# Side chain by side chain: a minibinder for NusB

The target is the transcription antitermination protein NusB from Gammaproteobacteria.

Target sequence: MSRARSKARRGALQALYQWQLAGGDDSLASIESQFLAERELGDIDAEYFHELLTEVGRRRADYDQRIAPLLDRPLEQLDPVEHAILWLGSYELEARWDIPFRVVIAEAMELTKQFGGDNAHRYVNAILDRLARELRAAERALPT

Starting binder sequence: SEEARQARIAELQDIAAEIADFIANAKKALKGAGGKQAKIIKKLIANLKRKLKRVRRQIAELQ

Structure prediction before any mutation:
């Protein structure tokens, strides 16, 4: 995982968090444009940043349908930071087969440790592991 | 090593700045929030402030 991609994932987390706080009234495209204009982004992978926001924005209802049965609380009570991390992890597990599922989960746990609630990283790990059992069954069967 | 320590400090400083951004965004959202939404956002801010304090303490311990 490149530093530029890690920065893109962290930026996408910030943008999705901001979008959630706006109550969904602002478009993700508008938030993305503001993000790129206002922030010193350095060596961010801008294409990956755009991909993450576009695909999560398009697919989040489907991810919520997969996530909701796995939660110990109503989806509405999920911390906005943790919710965004689960969206990003769900997308990467579903669509980014070039990223090993263990890497997807490890990156999500690190984001949760840094920005999520106390002890939330175990919770996020359990949910993404359950999703990987379905979305990455063939990869999980391989010896490593 | 000193290089590993300085790299860790820089990483923690970046994390602290990002948590501060999360807090600023939540405070902005709080201005437009009412009732139940305001209570949720206040709890989010409190959680993020605890996290920021913890990260700043880690930075201080490495310096």
């Amino acid at each position: 995982m490149s530093r530029a991609r890690s920065k893109a994932r962290r930026g996408a987390l910030q943008a999705l968090y901001q979008w959630q706080l706006a109550g969904g009234d602002d478009s993700l495209a508008s938030i993305e444009s503001q993000f790129l204009a206002e922030r010193e982004l350095g060596d961010i992978d801008a294409e990956y940043f755009h991909e993450l926001l576009t695909e999560v924005g398009r697919r989040r209802a489907d991810y919520d349908q997969r996530i909701a049965p796995l939660l110990d609380r109503p989806l509405e009570q999920l911390d906005p930071v943790e919710h965004a991390i689960l969206w990003l992890g769900s997308y990467e597990l579903e669509a980014r087969w070039d990223i090993p599922f263990r890497v997807v989960i490890a990156e999500a746990m690190e984001l949760t440790k840094q920005f999520g609630g106390d002890n939330a990283h175990r919770y996020v790990n359990a949910i993404l592991d359950r999703l990987a059992r379905e979305l990455r069954a063939a990869e999980r069967a391989l010896p490593t | 090593s000193e290089e590993a320590r300085q790299a860790r400090i820089a990483e923690l400083q970046d994390i602290a700045a990002e948590i501060a951004d999360f807090i600023a965004n939540a405070k902005k959202a709080l201005k437009g929030a009412g009732g139940k939404q305001a209570k949720i956002i206040k709890k989010l801010i409190a959680n993020l402030k605890r996290k920021l304090k913890r990260v700043r303490r880690q930075i201080a311990e490495l310096q």

All structures and binding effects described here are computed predictions, not laboratory measurements.

## 1. N25F

In the starting design, our first reference, N25 sits on helix 1 and only grazes the target's Q14, Y17, Q18 and L21. With phenylalanine in its place, predicted affinity rises sharply.

The ring packs against NusB's Y17, Q18 and L21, probably covering surface that the small, polar asparagine leaves exposed. Further along the helix, binder E11 and D14 gain salt bridges to target R10 and R3, respectively. This variant becomes the reference.

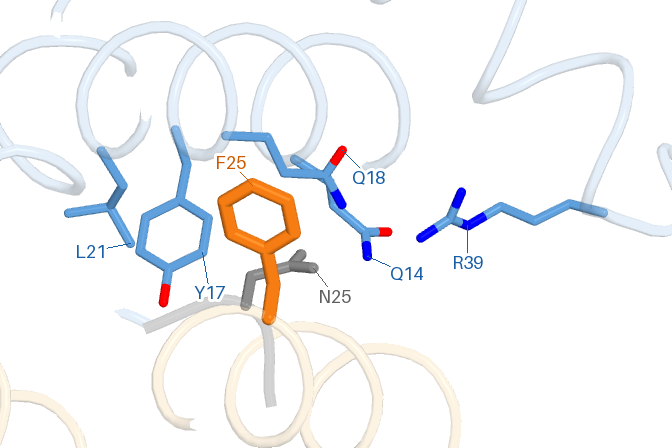
N25F, with the old side chain in gray, the new one in orange, and target residues Q14, Y17, Q18, L21 and R39 in blue. Throughout, dashed lines are the polar contacts of just the one model drawn; a bond that most other predictions lack is treated as absent in the text.

## 2. E11Q

E11, on the binder's first helix, forms a salt bridge with target R10. Swapping it for neutral glutamine leaves the modelled interaction about as strong as before.

Q11 finds no lasting partner, while binder L48 picks up target F115 and binder R54 pairs with target D118. Either the original bridge contributes little or these contacts make up for it. The reference keeps E11.

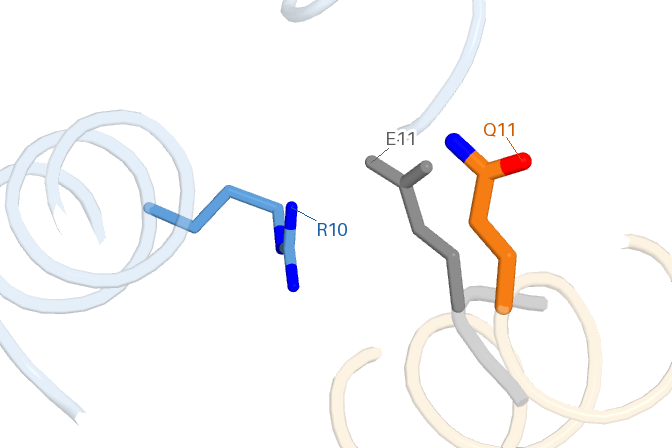
E11Q beside the target's R10.

## 3. D14G and L44F

Binder D14, on helix 1, pairs with NusB's R3 and K7, while L44, on helix 2, rests against NusB's Y17 and L21. Changing them to glycine and phenylalanine is strongly disfavored by the calculation.

G14 loses both salt bridges, and F44 touches target Y17 and V81. Glycine may loosen the helix, or the ring may fit poorly, but the two effects cannot be separated here. Neither replacement is kept.

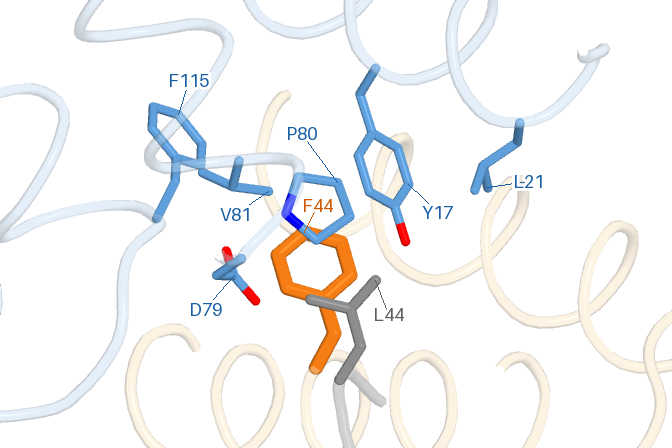
L44F among target residues Y17, L21, D79, P80, V81 and F115.

## 4. K51Q

From helix 2, binder K51 hydrogen-bonds to the target backbone at K113 and G116 and leans on the neighboring Q114. Predicted affinity holds roughly steady when it becomes glutamine.

Q51 retains the contacts with target K113 and Q114, suggesting that a neutral hydrogen-bond donor can do much of the lysine's job. The reference is unchanged.

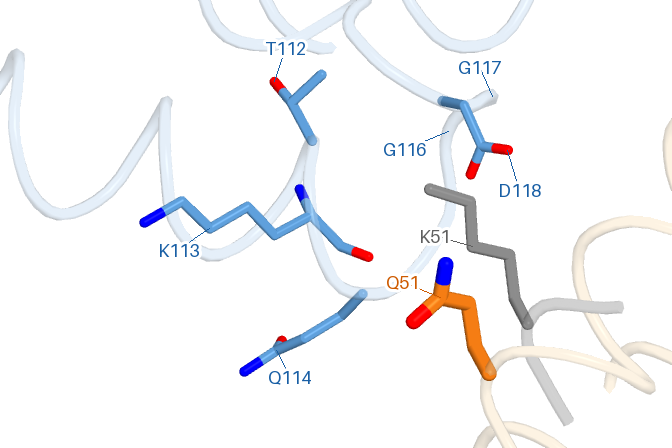
K51Q next to target residues T112, K113, Q114, G116, G117 and D118.

## 5. F25S

This variant puts serine in place of binder F25, the ring lying on the target's Y17, Q18 and L21. The modelled interaction gets weaker.

S25 hardly reaches those three residues, and no other contacts change, so lost packing is the likeliest explanation. F25 stays.

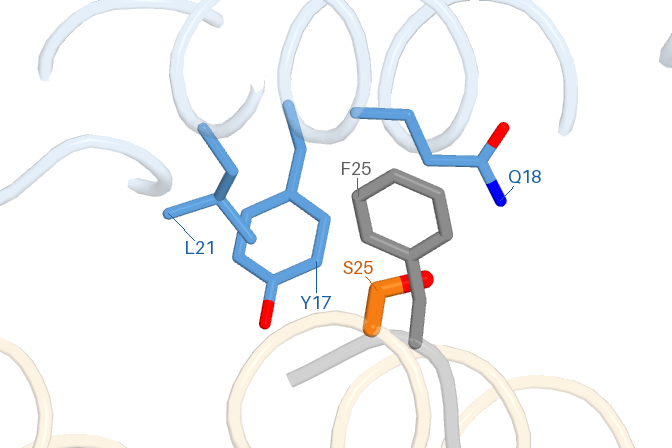
F25S with the target's Y17, Q18 and L21.

## 6. L44K

Binder L44 offers a nonpolar surface to NusB's Y17 and L21. With lysine here, predicted affinity falls.

K44 forms a salt bridge with target D79 but gives up the leucine's packing, and binder F22 loses a backbone hydrogen bond with target Y17. Charged groups must shed water to pair up, so the bridge probably cannot repay the lost hydrophobic contact. The leucine is retained.

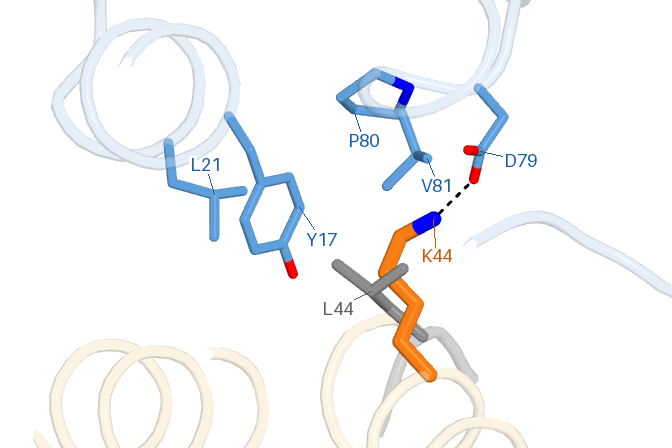
L44K near target residues Y17, L21, D79, P80 and V81.

## 7. I15E

On binder helix 1, I15 nestles against the target's R10 and Q114. The calculation disfavors replacing it with glutamate.

E15 still touches target Q114 but loses R10, forming no salt bridge despite the opposite charges. Binder D21 also loses its bridge to target R39. Arginine has a hydrocarbon stem as well as a charged tip, and this position may be better placed for nonpolar packing. I15 remains.

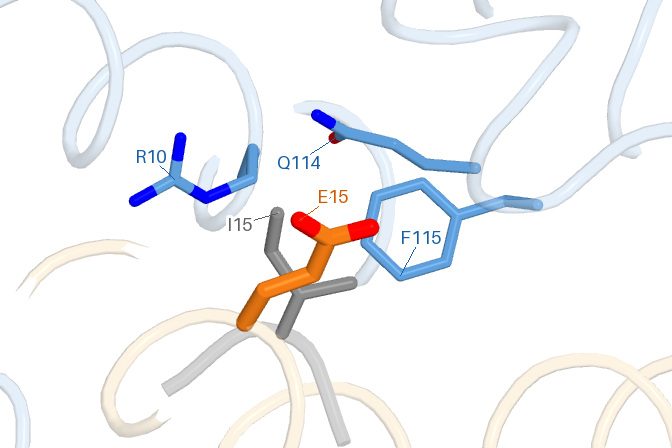
I15E alongside the target's R10, Q114 and F115.

## 8. L48V and R54E

Two helix 2 residues change together: L48, which skims target Y17 and F115, becomes valine, and R54, which just reaches target K113, becomes glutamate. Predicted affinity falls steeply.

V48 packs against NusB's F115, E54 has no stable partner, and binder K51 loses its hydrogen bond to target G116. Valine's low helix propensity could matter, as could repulsion between E54 and target D118, but the contacts alone do not explain so large a drop. The pair is set aside.

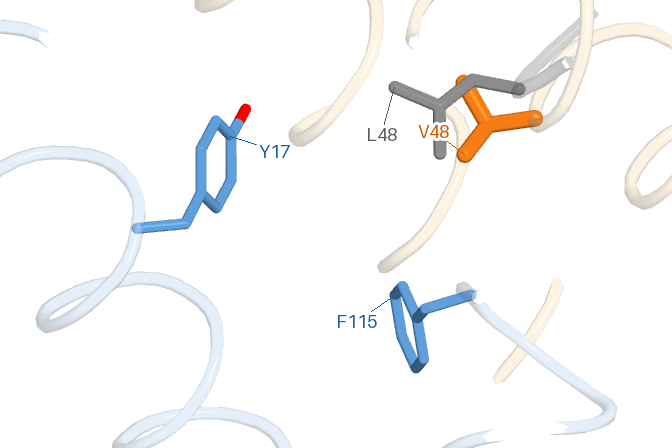
L48V with target residues Y17 and F115.

## 9. E18N and I19T

In the middle of helix 1, binder E18 forms a salt bridge with target R10, and both it and I19 touch target F115. Substituting asparagine and threonine weakens the modelled interaction.

N18 holds on to target R10 through a hydrogen bond, but neither new residue packs appreciably against F115. Uncovering that ring is a plausible cost, though neither replacement can be singled out. The reference stands.

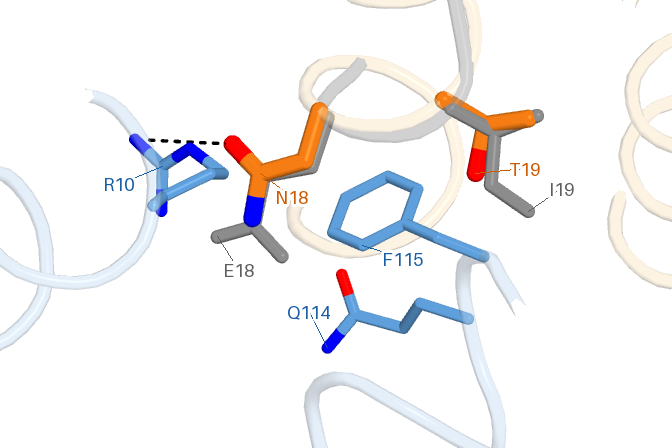
E18N and I19T near target R10, Q114 and F115, with the old binder overlaid on the new pose.

## 10. I15K and F25Q

Lysine replaces binder I15, which contacts target R10 and Q114, and glutamine replaces binder F25, which covers target Y17, Q18 and L21. The combination is heavily disfavored by the calculation.

K15 merely brushes NusB's Q114, and Q25 keeps only its Y17 contact. Binder E11 and D14 also lose their salt bridges. Thinner packing at two sites probably contributes, perhaps along with repulsion between the lysine and target R10. Both replacements are dropped.

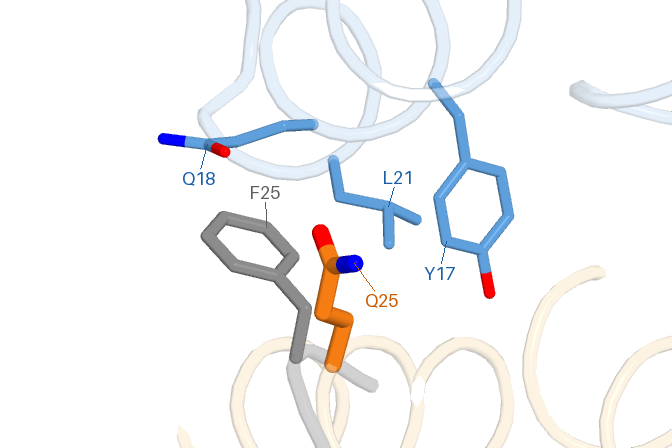
F25Q facing target residues Y17, Q18 and L21.

## 11. F25Y and R50F

Here binder F25, over target Y17, Q18 and L21, becomes tyrosine, while R50, a helix 2 residue paired with target D118, becomes phenylalanine. Predicted affinity hardly moves.

Y25 covers the same three residues, and F50 makes no consistent contact. The simplest reading is that either aromatic ring serves at position 25 and the salt bridge is dispensable, although opposing effects could cancel. The reference carries on unaltered.

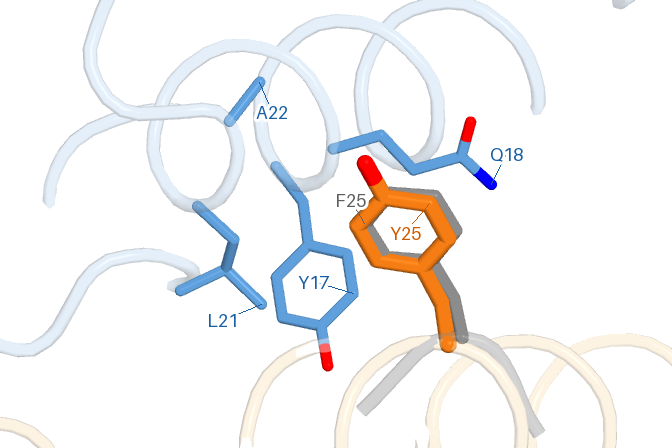
F25Y beside the target's Y17, Q18, L21 and A22.

## 12. E18W and F22V

Binder E18 engages target R10 and F115, and one helical turn away, F22 sits among the target's L13, Q14, Y17, V81 and F115. With tryptophan and valine in their places, the modelled interaction gets much weaker.

The prediction cannot place this binder reliably, so there are no new contacts to interpret. Shrinking a well-surrounded ring while adding bulk nearby may spoil the fit. Neither change goes forward.

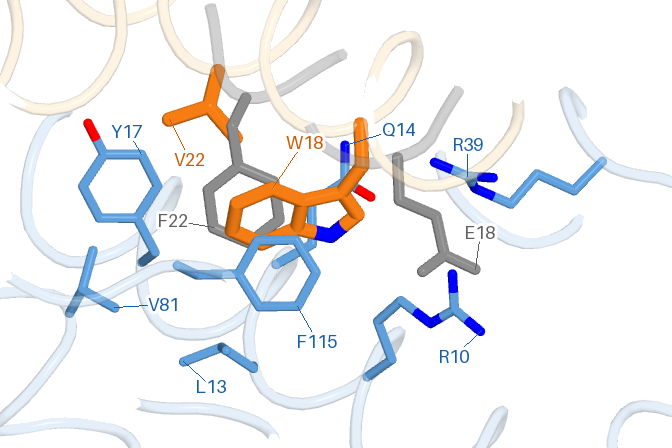
E18W and F22V with target residues R10, L13, Q14, Y17, R39, V81 and F115.

## 13. E18P

Binder E18, with its salt bridge to target R10 and packing against target F115, now changes alone to proline. Predicted affinity falls by a wide margin.

P18 still touches both residues but cannot form the bridge, and binder E11 and I15 lose hold of R10. Proline lacks the backbone NH needed for helical hydrogen bonding, so distortion of helix 1 is a likely cause. The variant is discarded.

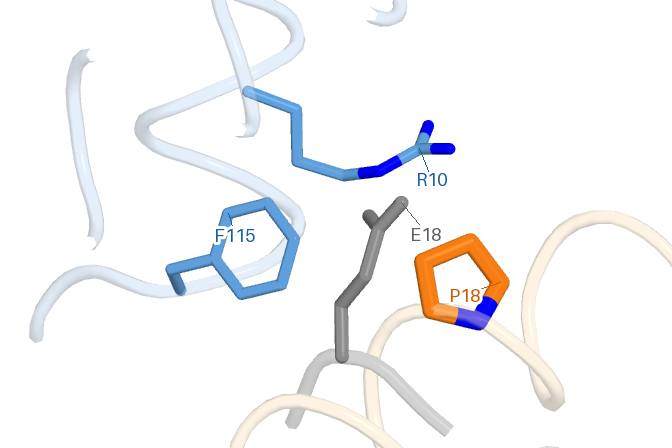
E18P next to the target's R10 and F115.

## 14. I19Y and F25S

Tyrosine takes over from binder I19, which rests on target F115, and serine from binder F25, which rests on target Y17, Q18 and L21. The calculation rates this variant about level with the reference, which stays in place.

S25 again makes scant contact. Y19, however, keeps the F115 packing and adds hydrogen bonds to the backbone and side chain of target Q114. Because F25S alone is disfavored in variant 5, I19Y appears to compensate, plausibly through those bonds.

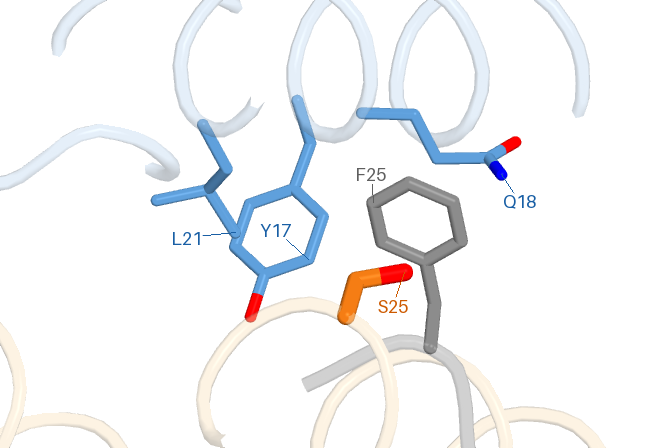
F25S near target residues Y17, Q18 and L21.

## 15. E18Q and A26L

On helix 1, E18, the partner of target R10 and F115, becomes glutamine, and A26, scarcely in reach of target Y17 and L21, becomes leucine. The modelled interaction gets stronger.

The binder's new Q18 packs against NusB's K7 and R10, hydrogen-bonding to R10 and to the backbone of K7. L26 settles onto target Y17, and binder D21 gains a hydrogen bond to target Q14. The gain could come from the hydrogen bonds, the extra nonpolar packing or both. The two replacements join N25F in the new reference.

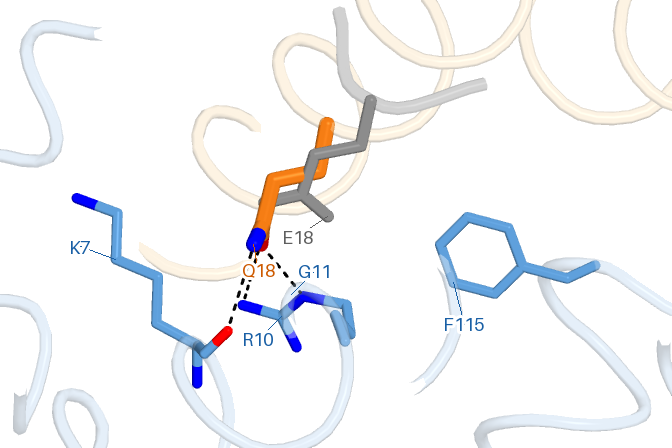
E18Q among the target's K7, R10, G11 and F115.

## 16. A29L

Near the end of helix 1, binder A29 makes only glancing contact with target L21. Enlarging it to leucine leaves predicted affinity essentially unchanged.

L29 reaches the target's Y17 and Q18, and binder F22 and F25 broaden their packing, but binder D14 loses its salt bridge to target K7. Gains at one end of the interface may be offset at the other. The reference keeps A29.

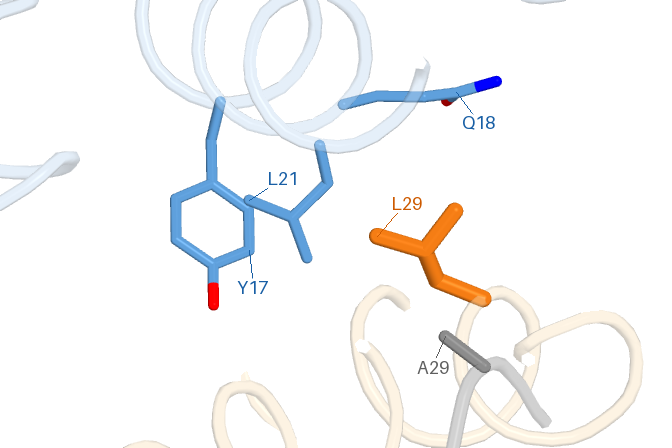
A29L with target residues Y17, Q18 and L21.

## 17. D21W and L48M

Binder D21, on helix 1, hydrogen-bonds to target Q14 and forms a salt bridge with target R39, while L48, on helix 2, lies against target F115. The calculation strongly disfavors changing them to tryptophan and methionine.

W21 packs against NusB's F35 and R39 but makes neither polar link. M48 preserves the leucine's contact, though binder N47 loses its hydrogen bond to the backbone of target F115. The missing polar bonds are a reasonable suspect, but either replacement could contribute. Neither is adopted.

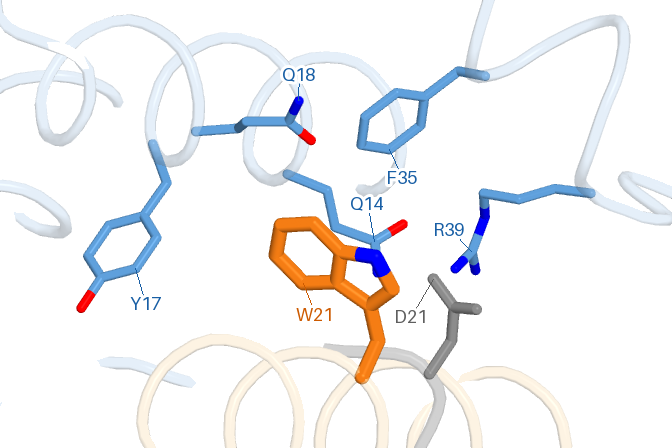
D21W beside the target's Q14, Y17, Q18, F35 and R39.

## 18. F25D and Q37M

Aspartate replaces binder F25, now packed against target Q18 and L21, and methionine replaces Q37, which meets the same L21 from binder helix 2. The result is a large fall in predicted affinity.

D25 hydrogen-bonds to the target's Q14 and Q18 and pairs with its R39, while M37 only skirts L21. The new polar bonds seem a poor trade for nonpolar packing, in line with earlier results at position 25, though Q37M may share responsibility. The reference is retained.

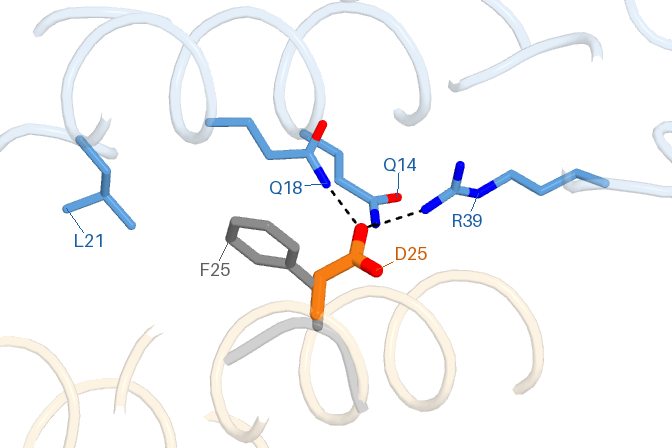
F25D near target residues Q14, Q18, L21 and R39.

## 19. F22S

The ring of binder F22 lies against the target's Q14, Y17 and F115. Trimming it to serine makes the modelled interaction far weaker.

S22 hydrogen-bonds to NusB's Q14 and Y17, but it is probably too small to fill the space by the two aromatic rings, and water could supply similar bonds. F22 is kept.

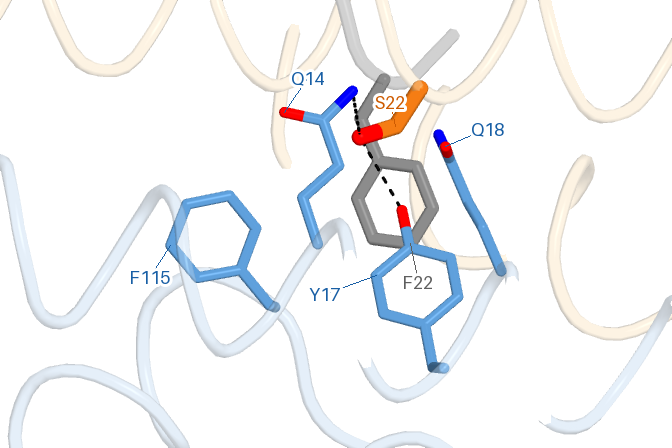
F22S with the target's Q14, Y17, Q18 and F115.

## What NusB wants from a binder

The best design overall is variant 15, which carries E18Q, N25F and A26L. Its predicted affinity is far above that of the starting design.

Final binder sequence: SEEARQARIAELQDIAAQIADFIAFLKKALKGAGGKQAKIIKKLIANLKRKLKRVRRQIAELQ

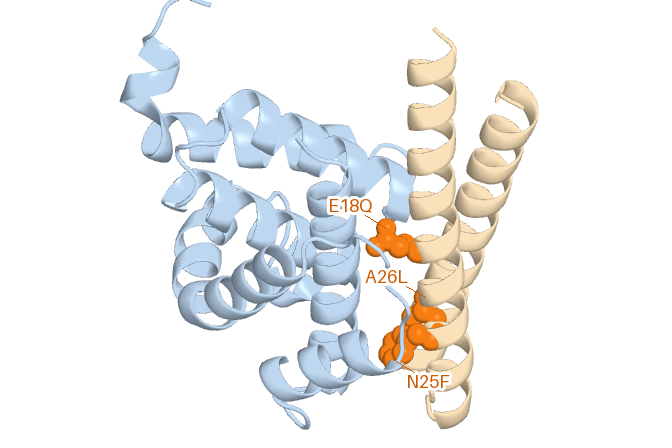
The whole final complex, with the target in pale blue, the binder in pale orange and side chains that differ from the start as orange spheres.

Above all, the predictions favor hydrophobic cover for the target's Y17, L21 and F115. On the binder, that means phenylalanine at 22, an aromatic ring at 25 and leucine at 44, supported by I19, L26 and L48. Tyrosine at 19 appears able to offset a small residue at 25. At 15, isoleucine is preferred to a charged side chain for packing against target R10 and Q114.

Around this core, the favored designs make polar contacts. Binder D14 pairs with target R3 and K7, binder D21 engages target Q14 and R39, and binder N47 and K51 hydrogen-bond to the target backbone between K113 and G116. Binder position 18 suits a long polar side chain that reaches target R10, with glutamine favored when accompanied by L26. The charges at binder positions 11, 50 and 51 look optional.

The predictions argue against proline within helix 1 and, less certainly, against glycine there. They also discourage trading core packing for polar bonds: variants with S22, D25 or K44 on the binder all gain hydrogen bonds or salt bridges, yet all lose predicted affinity.